# Shaping an antibody interface against PrtN

The target is the pyocin activator protein PrtN from Acinetobacter, possibly a single domain of it: MNHLNTIDYLFLQFRSIHIKLEDIRTVYYSHLCPEKMKEKARQQQLPFTCFRIDEGSQKGHFFVEIHELARAIDEIYLKNHQSFKSAVQKSTKPKE

The starting antibody Fv has heavy (HC) and light (LC) variable domains: VH: EVKLVESGGGLVQPGGSLRLSCATSGFFLYYYDMAWVRQPPGKALEWLAFIRADYYGGTTDYSASVKGRFTISRDNSQSILYLQMNTLRAEDSATYYCARVHYKDDALEYWGQGTLVTVSA VL: QVLMTQTPLSLPVSLGDQASISCRSSQSLLSSNGNTYLEWYLQKPGQSPKLLIYKASNRASGVPDRFSGSGSGTDFTLKISRVEAEDLGVYYCFQSLQMPHTFGGGTKLEIK

Predicted structure:
């Protein structure tokens, strides 16, 4: 039996290997308006590479490669899981 | 946090072989390109080998000084990067570092502490 | 192979001085995508190297703003506006545009 990884689930959700930034925003960054999301993309303030297929256009859509989106999601979880474990260990163990 | 720990260094005779390991934690090795860099005592850094993430084909590149003698490889399930060193020479004596390549570019973002390899007759 | 030449080999300074380190490549490091693939690393005594600057001018996370990188094409400069004791060590430039990637020979920043 094959297990689906994060890339597989994202493909099922977004149906593309190059995912529009606006589609990512509506799912994962719904607290940001589209203009703020595009600003973060231009300033390289997102945990994945944002690019335009029409490289010369300031009005073209931003896209994200599915591999980078999957990596970012998995690493956000990993970091938060490690922080949770550290907080529990400190509260239940003597100071080292 | 991101951690890289090299091991497997030591004393070896010329012509011998040695396999270095780089244990990785705090990230998913599967997603990353990785590199090996060495530094002979008192000398400059020398880039040696590069392996791409499997998503990008898992291809490798080597410096001319080690091509054909050294092999970079990884085990994503164990989170270990390897450097197999064959036909060792005195000039291969150095501290060997593994490094994680940044996902947006080829910068060497995180480095291990290094492991010493000494090749002497 | 792209040759990377650093000058000076040794740079004695007083604390608080500005320091400037030069790196020259034998070929342009400018990619067709508009990025310049030049990095700077600092190796403090007894430590592993740490990334300071990537794509010629961007500071890595946690790097103080007294470090600045500049240049394009084949000529690059790392400047430290006010040298502190923690800045001492060996600085390496590195090109990541063409395989094999290559380091410069290093510049040792040390106290007069």
């Amino acid at each position: 039996m094959n297990h689906l990884n994060t890339i597989d689930y994202l493909f099922l959700q977004f149906r593309s290997i190059h995912i529009k930034l606006e589609d990512i925003r509506t799912v994962y960054y719904s607290h940001l308006c589209p203009e703020k999301m595009k600003e973060k993309a231009r300033q390289q303030q997102l945990p994945f590479t944002c690019f335009r297929i029409d490289e010369g256009s300031q009005k073209g859509h931003f896209f994200v490669e599915i591999h980078e989106l999957a990596r970012a999601i998995d690493e956000i979880y990993l970091k938060n899981h490690q922080s949770f474990k550290s907080a529990v260990q400190k509260s239940t163990k003597p100071k080292e | 946090e991101v951690k890289l720990v090299e091991s497997g260094g030591g004393l070896v005779q010329p012509g011998g072989s040695l396999r270095l390991s780089c244990a990785t934690s705090g990230f998913f090795l599967y997603y990353y390109d990785m590199a090996w860099v060495r530094q002979p005592p008192g000398k400059a850094l020398e880039w040696l080998a590069f392996i791409r993430a499997d998503y990008y084909g898992g291809t490798t590149d080597y410096s001319a000084s080690v091509k054909g003698r050294f092999t970079i490889s990884r085990d994503n399930s164990q989170s270990i990067l390897y450097l197999q060193m064959n036909t060792l020479r005195a000039e291969d004596s150095a501290t060997y570092y593994c490094a994680r390549v940044h996902y947006k570019d080829d910068a060497l973002e995180y480095w291990g502490q290094g492991t010493l390899v000494t090749v002497s007759a | 192979q792209v040759l990377m030449t650093q000058t000076p080999l040794s740079l004695p300074v007083s604390l608080g001085d500005q320091a400037s380190i030069s790196c020259r490549s034998s070929q342009s490091l400018l990619s067709s995508n508009g990025n310049t693939y030049l990095e700077w690393y600092l190796q403090k005594p007894g430590q592993s190297p740490k990334l300071l600057i990537y794509k010629a001018s961007n500071r890595a996370s946690g790097v103080p703003d007294r470090f600045s990188g500049s240049g394009s094409g084949t000529d690059f400069t790392l400047k430290i506006s006010r040298v502190e004791a923690e800045d001492l060590g060996v600085y390496y430039c590195f090109q990541s545009l063409q395989m094999p990637h290559t380091f410069g020979g290093g510049t040792k920043l040390e106290i007069k």

The site on PrtN comprises a helical stretch from Ile66 to Leu78, a loop from Gln44 to Thr49, and neighbours including Ile7 and Glu65. Numbering is sequential along each chain. Antibody residues carry a chain label; all others are PrtN's.

Structures and outcomes alike are computed rather than measured, so changes in binding reflect only how favorably each interface is predicted. Each variant is compared with the parent, the best design so far. The starting Fv has no reliably predicted binding position.

## HC G58S and K104R

With G58S in CDR-H2 and K104R in CDR-H3, the modelled interface improves. A pose emerges in which HC Arg104 grazes Gln44, Leu46 and Thr49, while HC Ser58 makes no lasting contact. Such light contacts do not establish which mutation helps. Both are carried forward.

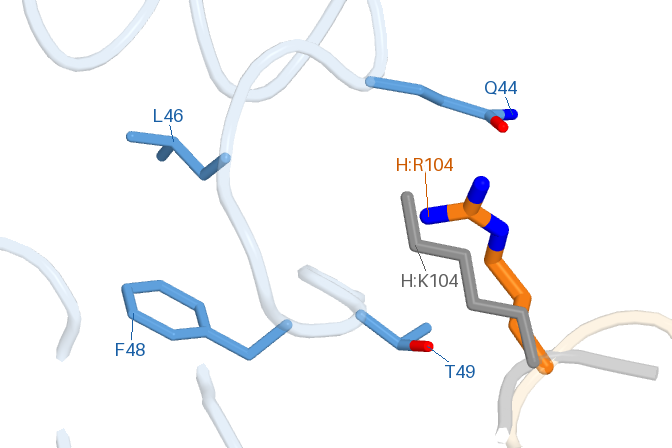
HC K104R beside Gln44, Leu46, Phe48 and Thr49, with the old side chain gray, the new one orange and target residues blue. These views use one predicted model apiece and draw its polar contacts as dashes; the text goes by what most predictions agree on, which may be fewer bonds.

## HC G26Q and Y32K

These CDR-H1 mutations make the modelled interface deteriorate sharply, leaving no reliable pose. In the parent, HC Gly26 only brushes Leu78, but HC Tyr32 lies against Arg71 and Glu75 and hydrogen-bonds to the latter. Losing that ring is the likelier cause.

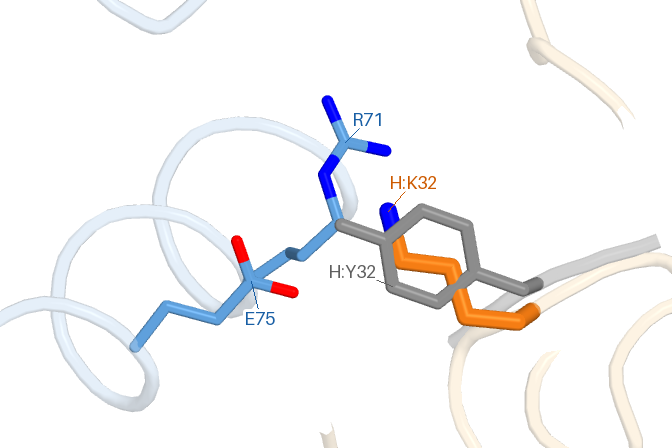
HC Y32K near Arg71 and Glu75, overlaid on the parent's pose.

## HC Y32E and Y56W

The modelled interface deteriorates greatly with this pair, and the pose becomes uncertain. Glutamate would put negative charge beside Glu75. In CDR-H2, tryptophan replaces HC Tyr56, which hydrogen-bonds to Glu65 and rests on His67. Either mutation could be responsible.

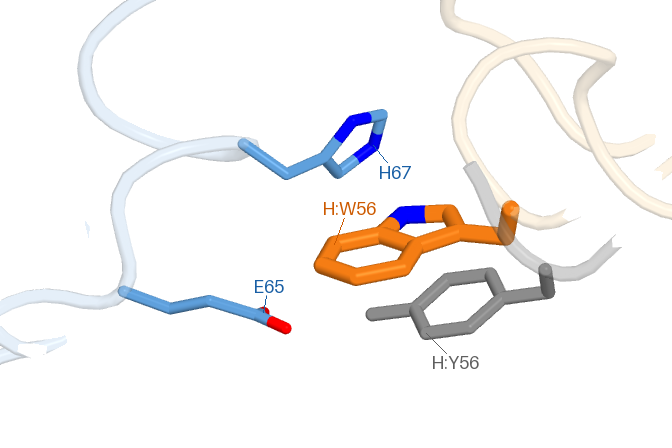
HC Y56W near Glu65 and His67, overlaid on the parent's pose.

## HC Y103N and R104L

Here the modelled interface deteriorates severely, with no dependable pose. Asparagine lacks the broad ring that HC Tyr103 sets against Glu68 and Arg71, and leucine removes HC Arg104's polar tip from the target loop.

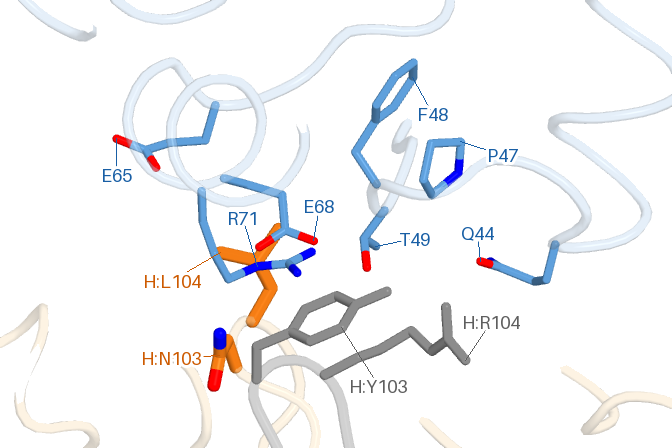
HC Y103N and R104L with Gln44, Pro47, Thr49, Glu68 and Arg71.

## HC Y31L and Y55R

A large deterioration of the modelled interface follows, and the Fv cannot be placed reliably. In the parent, HC Tyr31 covers Ala70, Arg71 and Asp74, hydrogen-bonding to Asp74 and the Ala70 backbone; leucine's side chain cannot form such bonds. HC Tyr55, which lies along Glu65, Ile66 and His67, is lost too.

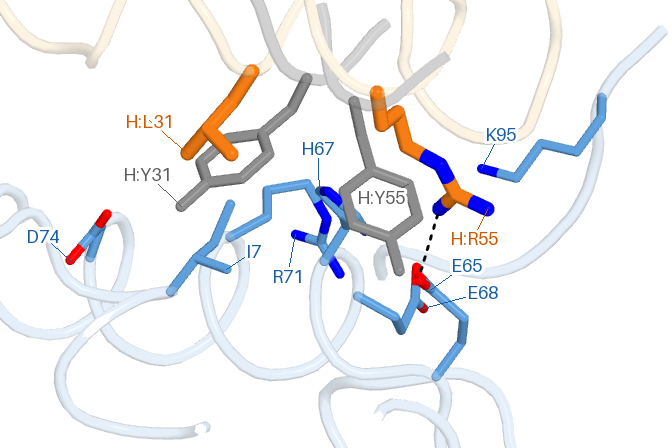
HC Y31L and Y55R with Ile7, Glu65, His67, Arg71 and Asp74.

## HC A53L

This CDR-H2 mutation improves the modelled interface. Alanine makes no persistent contact, whereas leucine reaches His67, probably filling spare room beside its ring. HC Arg104 also gains a hydrogen bond to the Leu46 backbone, although HC Phe28 leaves Glu75. The variant becomes the parent.

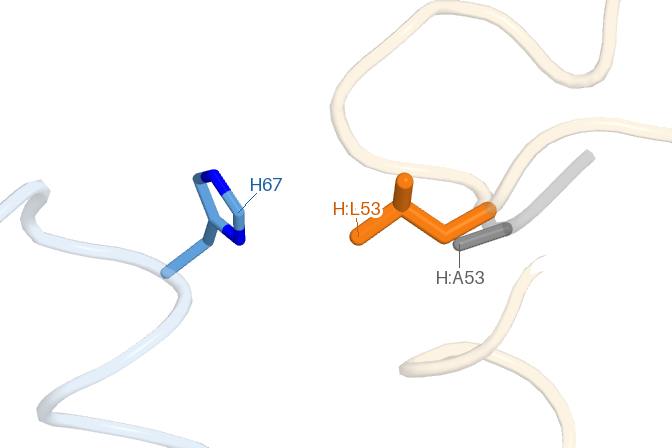
HC A53L beside His67.

## HC Y103F

Removing this hydroxyl leaves the modelled interface essentially unchanged. The hydrogen bond to the Pro47 backbone disappears, but the ring still meets Pro47, Phe48, Glu68 and Arg71, and HC Arg104 settles against Gln44. The hydroxyl appears dispensable. The parent is retained.

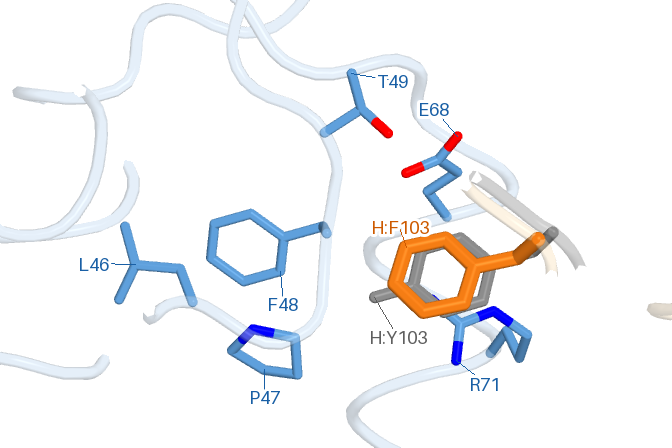
HC Y103F among Pro47, Phe48, Glu68 and Arg71.

## HC F28I, D54E, Y56K and Y103F

Together, these mutations improve the modelled interface. HC Ile28 keeps phenylalanine's contact with Asp74, trades Leu78 for Glu75, and hydrogen-bonds to Glu75 through its backbone. HC Lys56 exchanges tyrosine's contacts with His67 for a salt bridge to Glu65, while HC Tyr55 gains Ile7. HC Phe103 preserves the ring contacts, and position 54 still makes no steady contact. No single mutation can be credited, and all are carried forward.

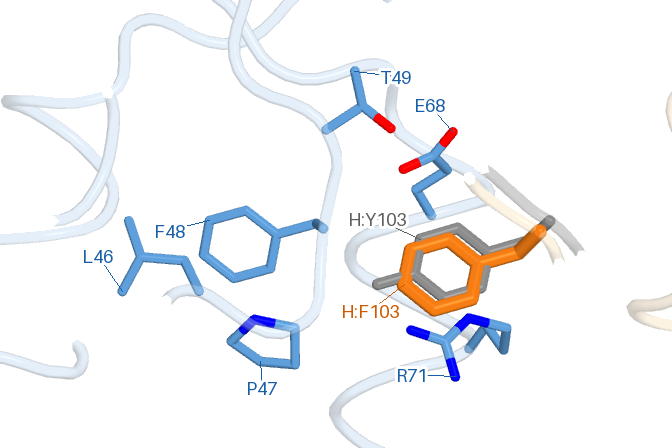
HC Y103F in this variant, with Pro47, Phe48, Glu68 and Arg71.

## HC G26Y, Y30I, Y32F and R104V

The modelled interface deteriorates substantially with this set. HC Phe32 still touches Arg71 but lacks the hydroxyl that bonded to Arg71 and Glu75. HC Val104 loses the hydrogen bond to the Leu46 backbone, and HC Ile30 loses tyrosine's contact with Ile7. HC Ile28 also leaves Glu75, and HC Phe103 leaves Pro47. A new contact between HC Tyr26 and Gln82 apparently cannot compensate.

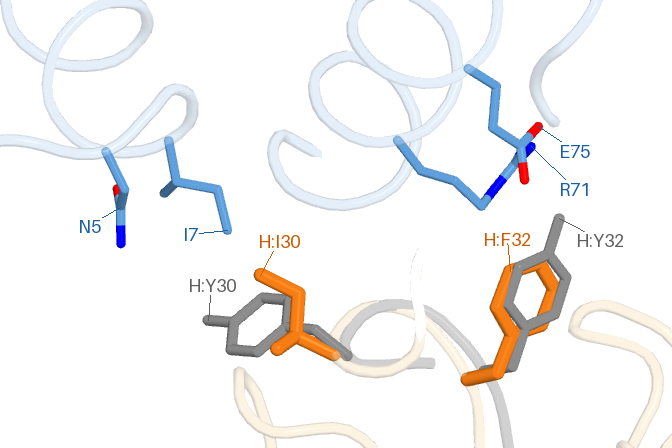
HC Y32F and Y30I with Asn5, Ile7, Arg71 and Glu75.

## HC Y55L and F103L

Replacing both rings with leucine makes the modelled interface deteriorate markedly. HC Leu55 keeps His67 but loses Ile7 and Ile66; HC Leu103 keeps only Arg71. HC Leu53 also leaves His67, and HC Arg104 loses its bond to Leu46. Hydrophobicity alone seems insufficient without a ring's reach.

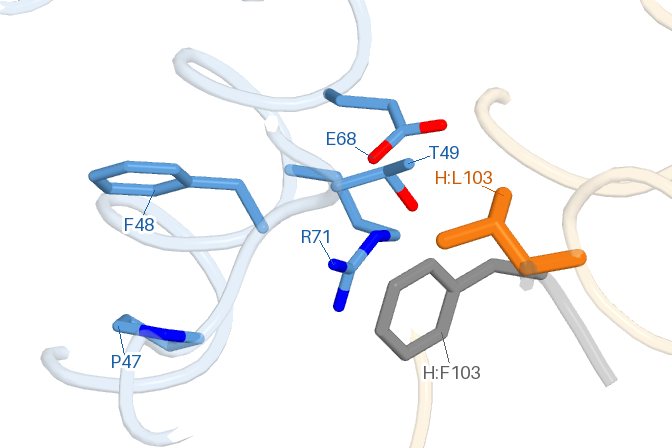
HC F103L with Pro47, Phe48, Glu68 and Arg71.

## HC L53D and K56Y

This CDR-H2 pair causes a steep deterioration of the modelled interface. HC Asp53 loses leucine's contact with His67, and HC Tyr56 regains His67 at the cost of the Glu65 salt bridge. HC Tyr55 slips off Ile66. Given the earlier gain from A53L, losing leucine plausibly contributes.

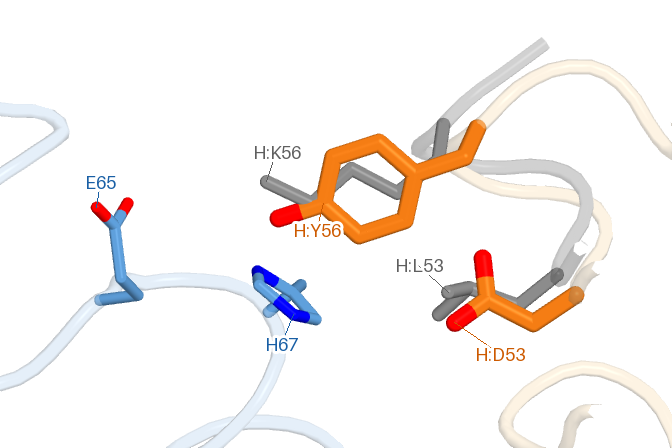
HC K56Y and L53D beside Glu65 and His67.

## HC Y31E and Y32A

With these mutations the modelled interface deteriorates drastically, and no trustworthy pose remains. The parent's adjacent tyrosines supply both packing and hydrogen bonds across Ala70, Arg71, Asp74 and Glu75. Alanine offers little surface, and glutamate may repel Asp74.

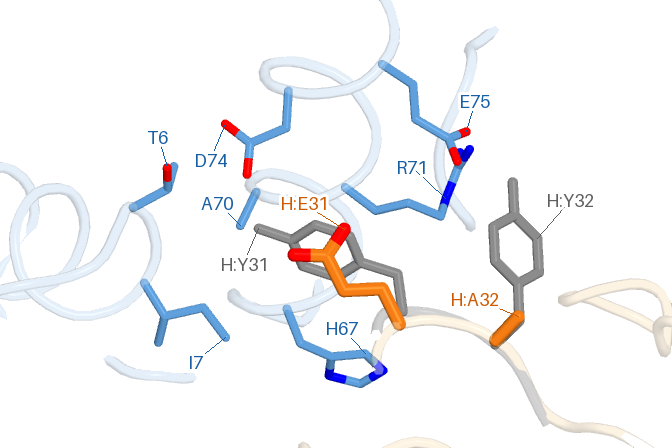
HC Y31E and Y32A near Ala70, Arg71, Asp74 and Glu75, overlaid on the parent's pose.

## HC Y30K and E109D

Y30K in CDR-H1 and E109D in CDR-H3 improve the modelled interface. Neither new side chain contacts PrtN steadily, and HC Tyr30's contact with Ile7 is lost. HC Arg104 gains packing against Thr49, but the contacts offer no clear explanation. This variant becomes the parent.

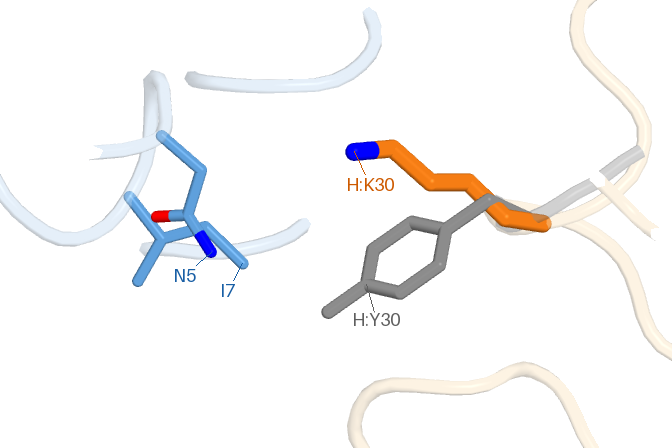
HC Y30K near Asn5 and Ile7.

## HC Y32S and Y55L

The modelled interface deteriorates heavily in this variant. HC Ser32 has a hydroxyl but seems too short to deliver it, and loses both Arg71 and Glu75. HC Leu55 touches Ile7 and His67 but misses Ile66, and HC Arg104 comes away from Thr49.

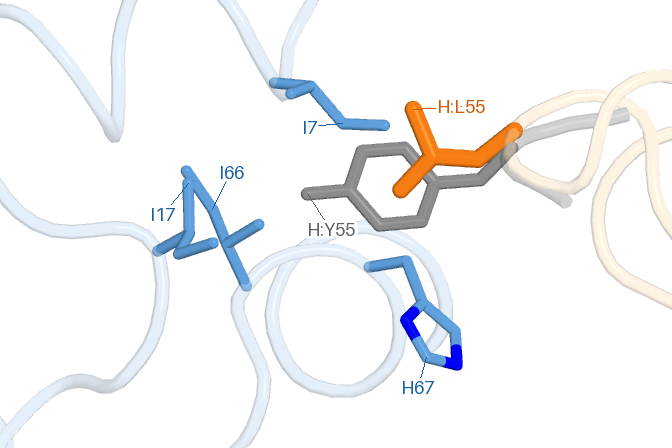
HC Y55L with Ile7, Ile17, Ile66 and His67.

## HC F27E

This single CDR-H1 mutation makes the modelled interface deteriorate sharply. HC Phe27 only skims Glu75, but glutamate brings negative charge close to Asp74. The pose shifts: HC Ile28 loses Asp74 and its backbone bond to Glu75, and HC Tyr32 loses its bond to Arg71. Repulsion is a likely cause, although the ring may also support the loop's shape.

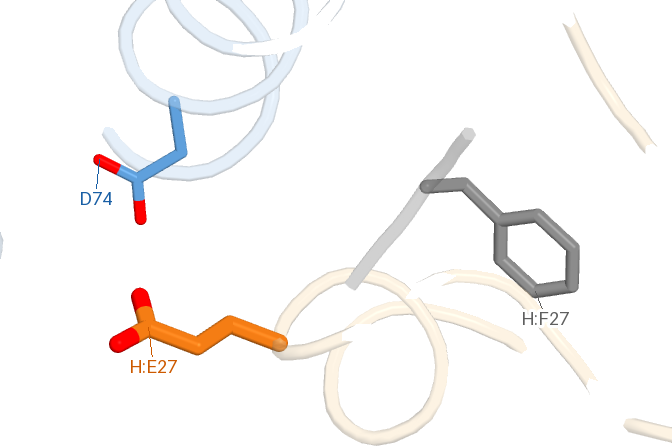
HC F27E near Asp74, with the parent overlaid on the new pose.

## HC Y31M, S58D, F103Y and R104K

This combination brings a severe deterioration of the modelled interface and no reliable pose. Methionine cannot reproduce HC Tyr31's hydrogen bond to Asp74. Lysine keeps HC Arg104's charge but lacks its guanidinium group, suited to bonding with the backbone of Gln44, Leu46 and Phe48. These are likelier causes than the previously neutral exchange at position 103, though S58D, away from the contacts, cannot be excluded.

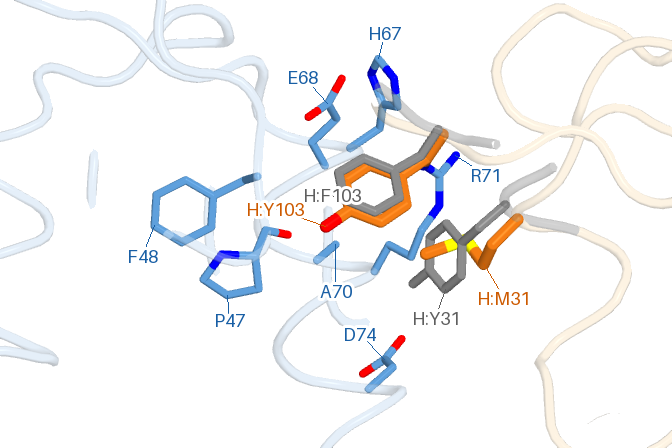
HC F103Y and Y31M with Pro47, Phe48, Ala70, Arg71 and Asp74.

## HC I28R

Arginine here makes the modelled interface deteriorate greatly. The backbone hydrogen bond to Glu75 and the contact with Leu78 survive, but isoleucine's packing against Asp74 and Glu75 disappears, and no salt bridge forms. Close nonpolar fit seems to matter more here than opposite charge.

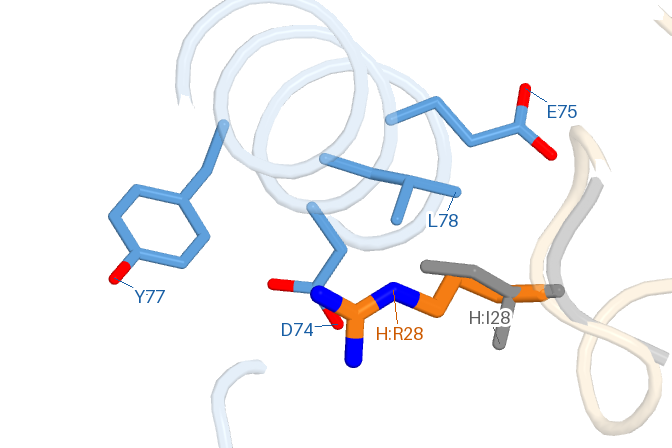
HC I28R with Asp74, Glu75, Tyr77 and Leu78.

## HC Y55T

The modelled interface deteriorates substantially with this mutation alone. HC Thr55 keeps His67 but loses Ile7 and Ile66, and HC Tyr32's bond to Arg71 also breaks. Like leucine, threonine appears too small to span the patch.

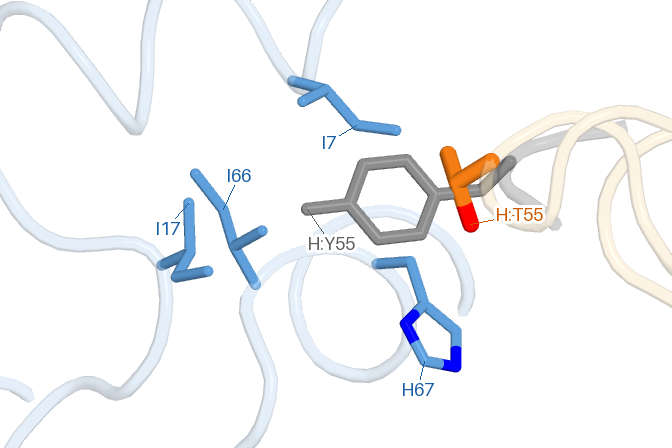
HC Y55T with Ile7, Ile17, Ile66 and His67.

## The final design

The best design is the variant that added Y30K and E109D: VH: EVKLVESGGGLVQPGGSLRLSCATSGFILKYYDMAWVRQPPGKALEWLAFIRLEYKGSTTDYSASVKGRFTISRDNSQSILYLQMNTLRAEDSATYYCARVHFRDDALDYWGQGTLVTVSA VL: QVLMTQTPLSLPVSLGDQASISCRSSQSLLSSNGNTYLEWYLQKPGQSPKLLIYKASNRASGVPDRFSGSGSGTDFTLKISRVEAEDLGVYYCFQSLQMPHTFGGGTKLEIK

It carries HC F28I, Y30K, A53L, D54E, Y56K, G58S, Y103F, K104R and E109D, with the LC unchanged. Its interface is confidently predicted and far better than the starting model's.

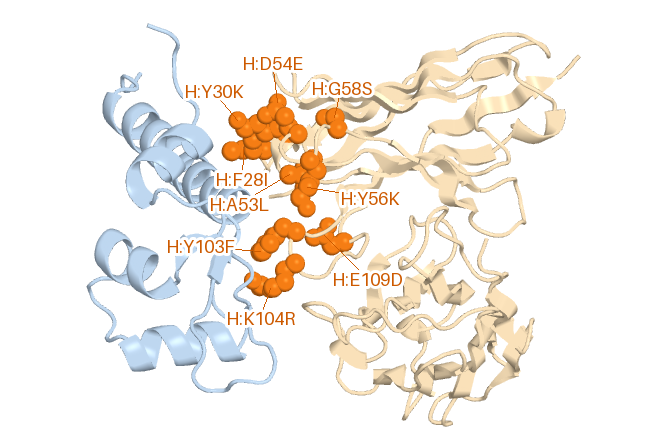
The final complex, with PrtN pale blue, the Fv pale orange and mutated side chains as orange spheres.

## What PrtN wants from a binder

Along the target helix, the predictions favor nonpolar HC Ile28 against Asp74, Glu75 and Leu78, and tyrosines at HC 31 and 32, whose rings pack while their hydroxyls reach Asp74, Arg71 and Glu75. Around His67, they favor HC Leu53 and the large ring of HC Tyr55, which extends to Ile7 and Ile66. At the target loop, they favor phenylalanine or tyrosine at HC 103 against Pro47, Phe48 and Arg71, with HC Arg104 bonding to the loop's backbone. The preferences at HC 31, 32 and 104 are less certain, because those positions were only changed alongside others.

The predictions disfavor shrinking these aromatic side chains, placing negative charge near Asp74, and giving up close packing at HC 28 for a long, positively charged side chain.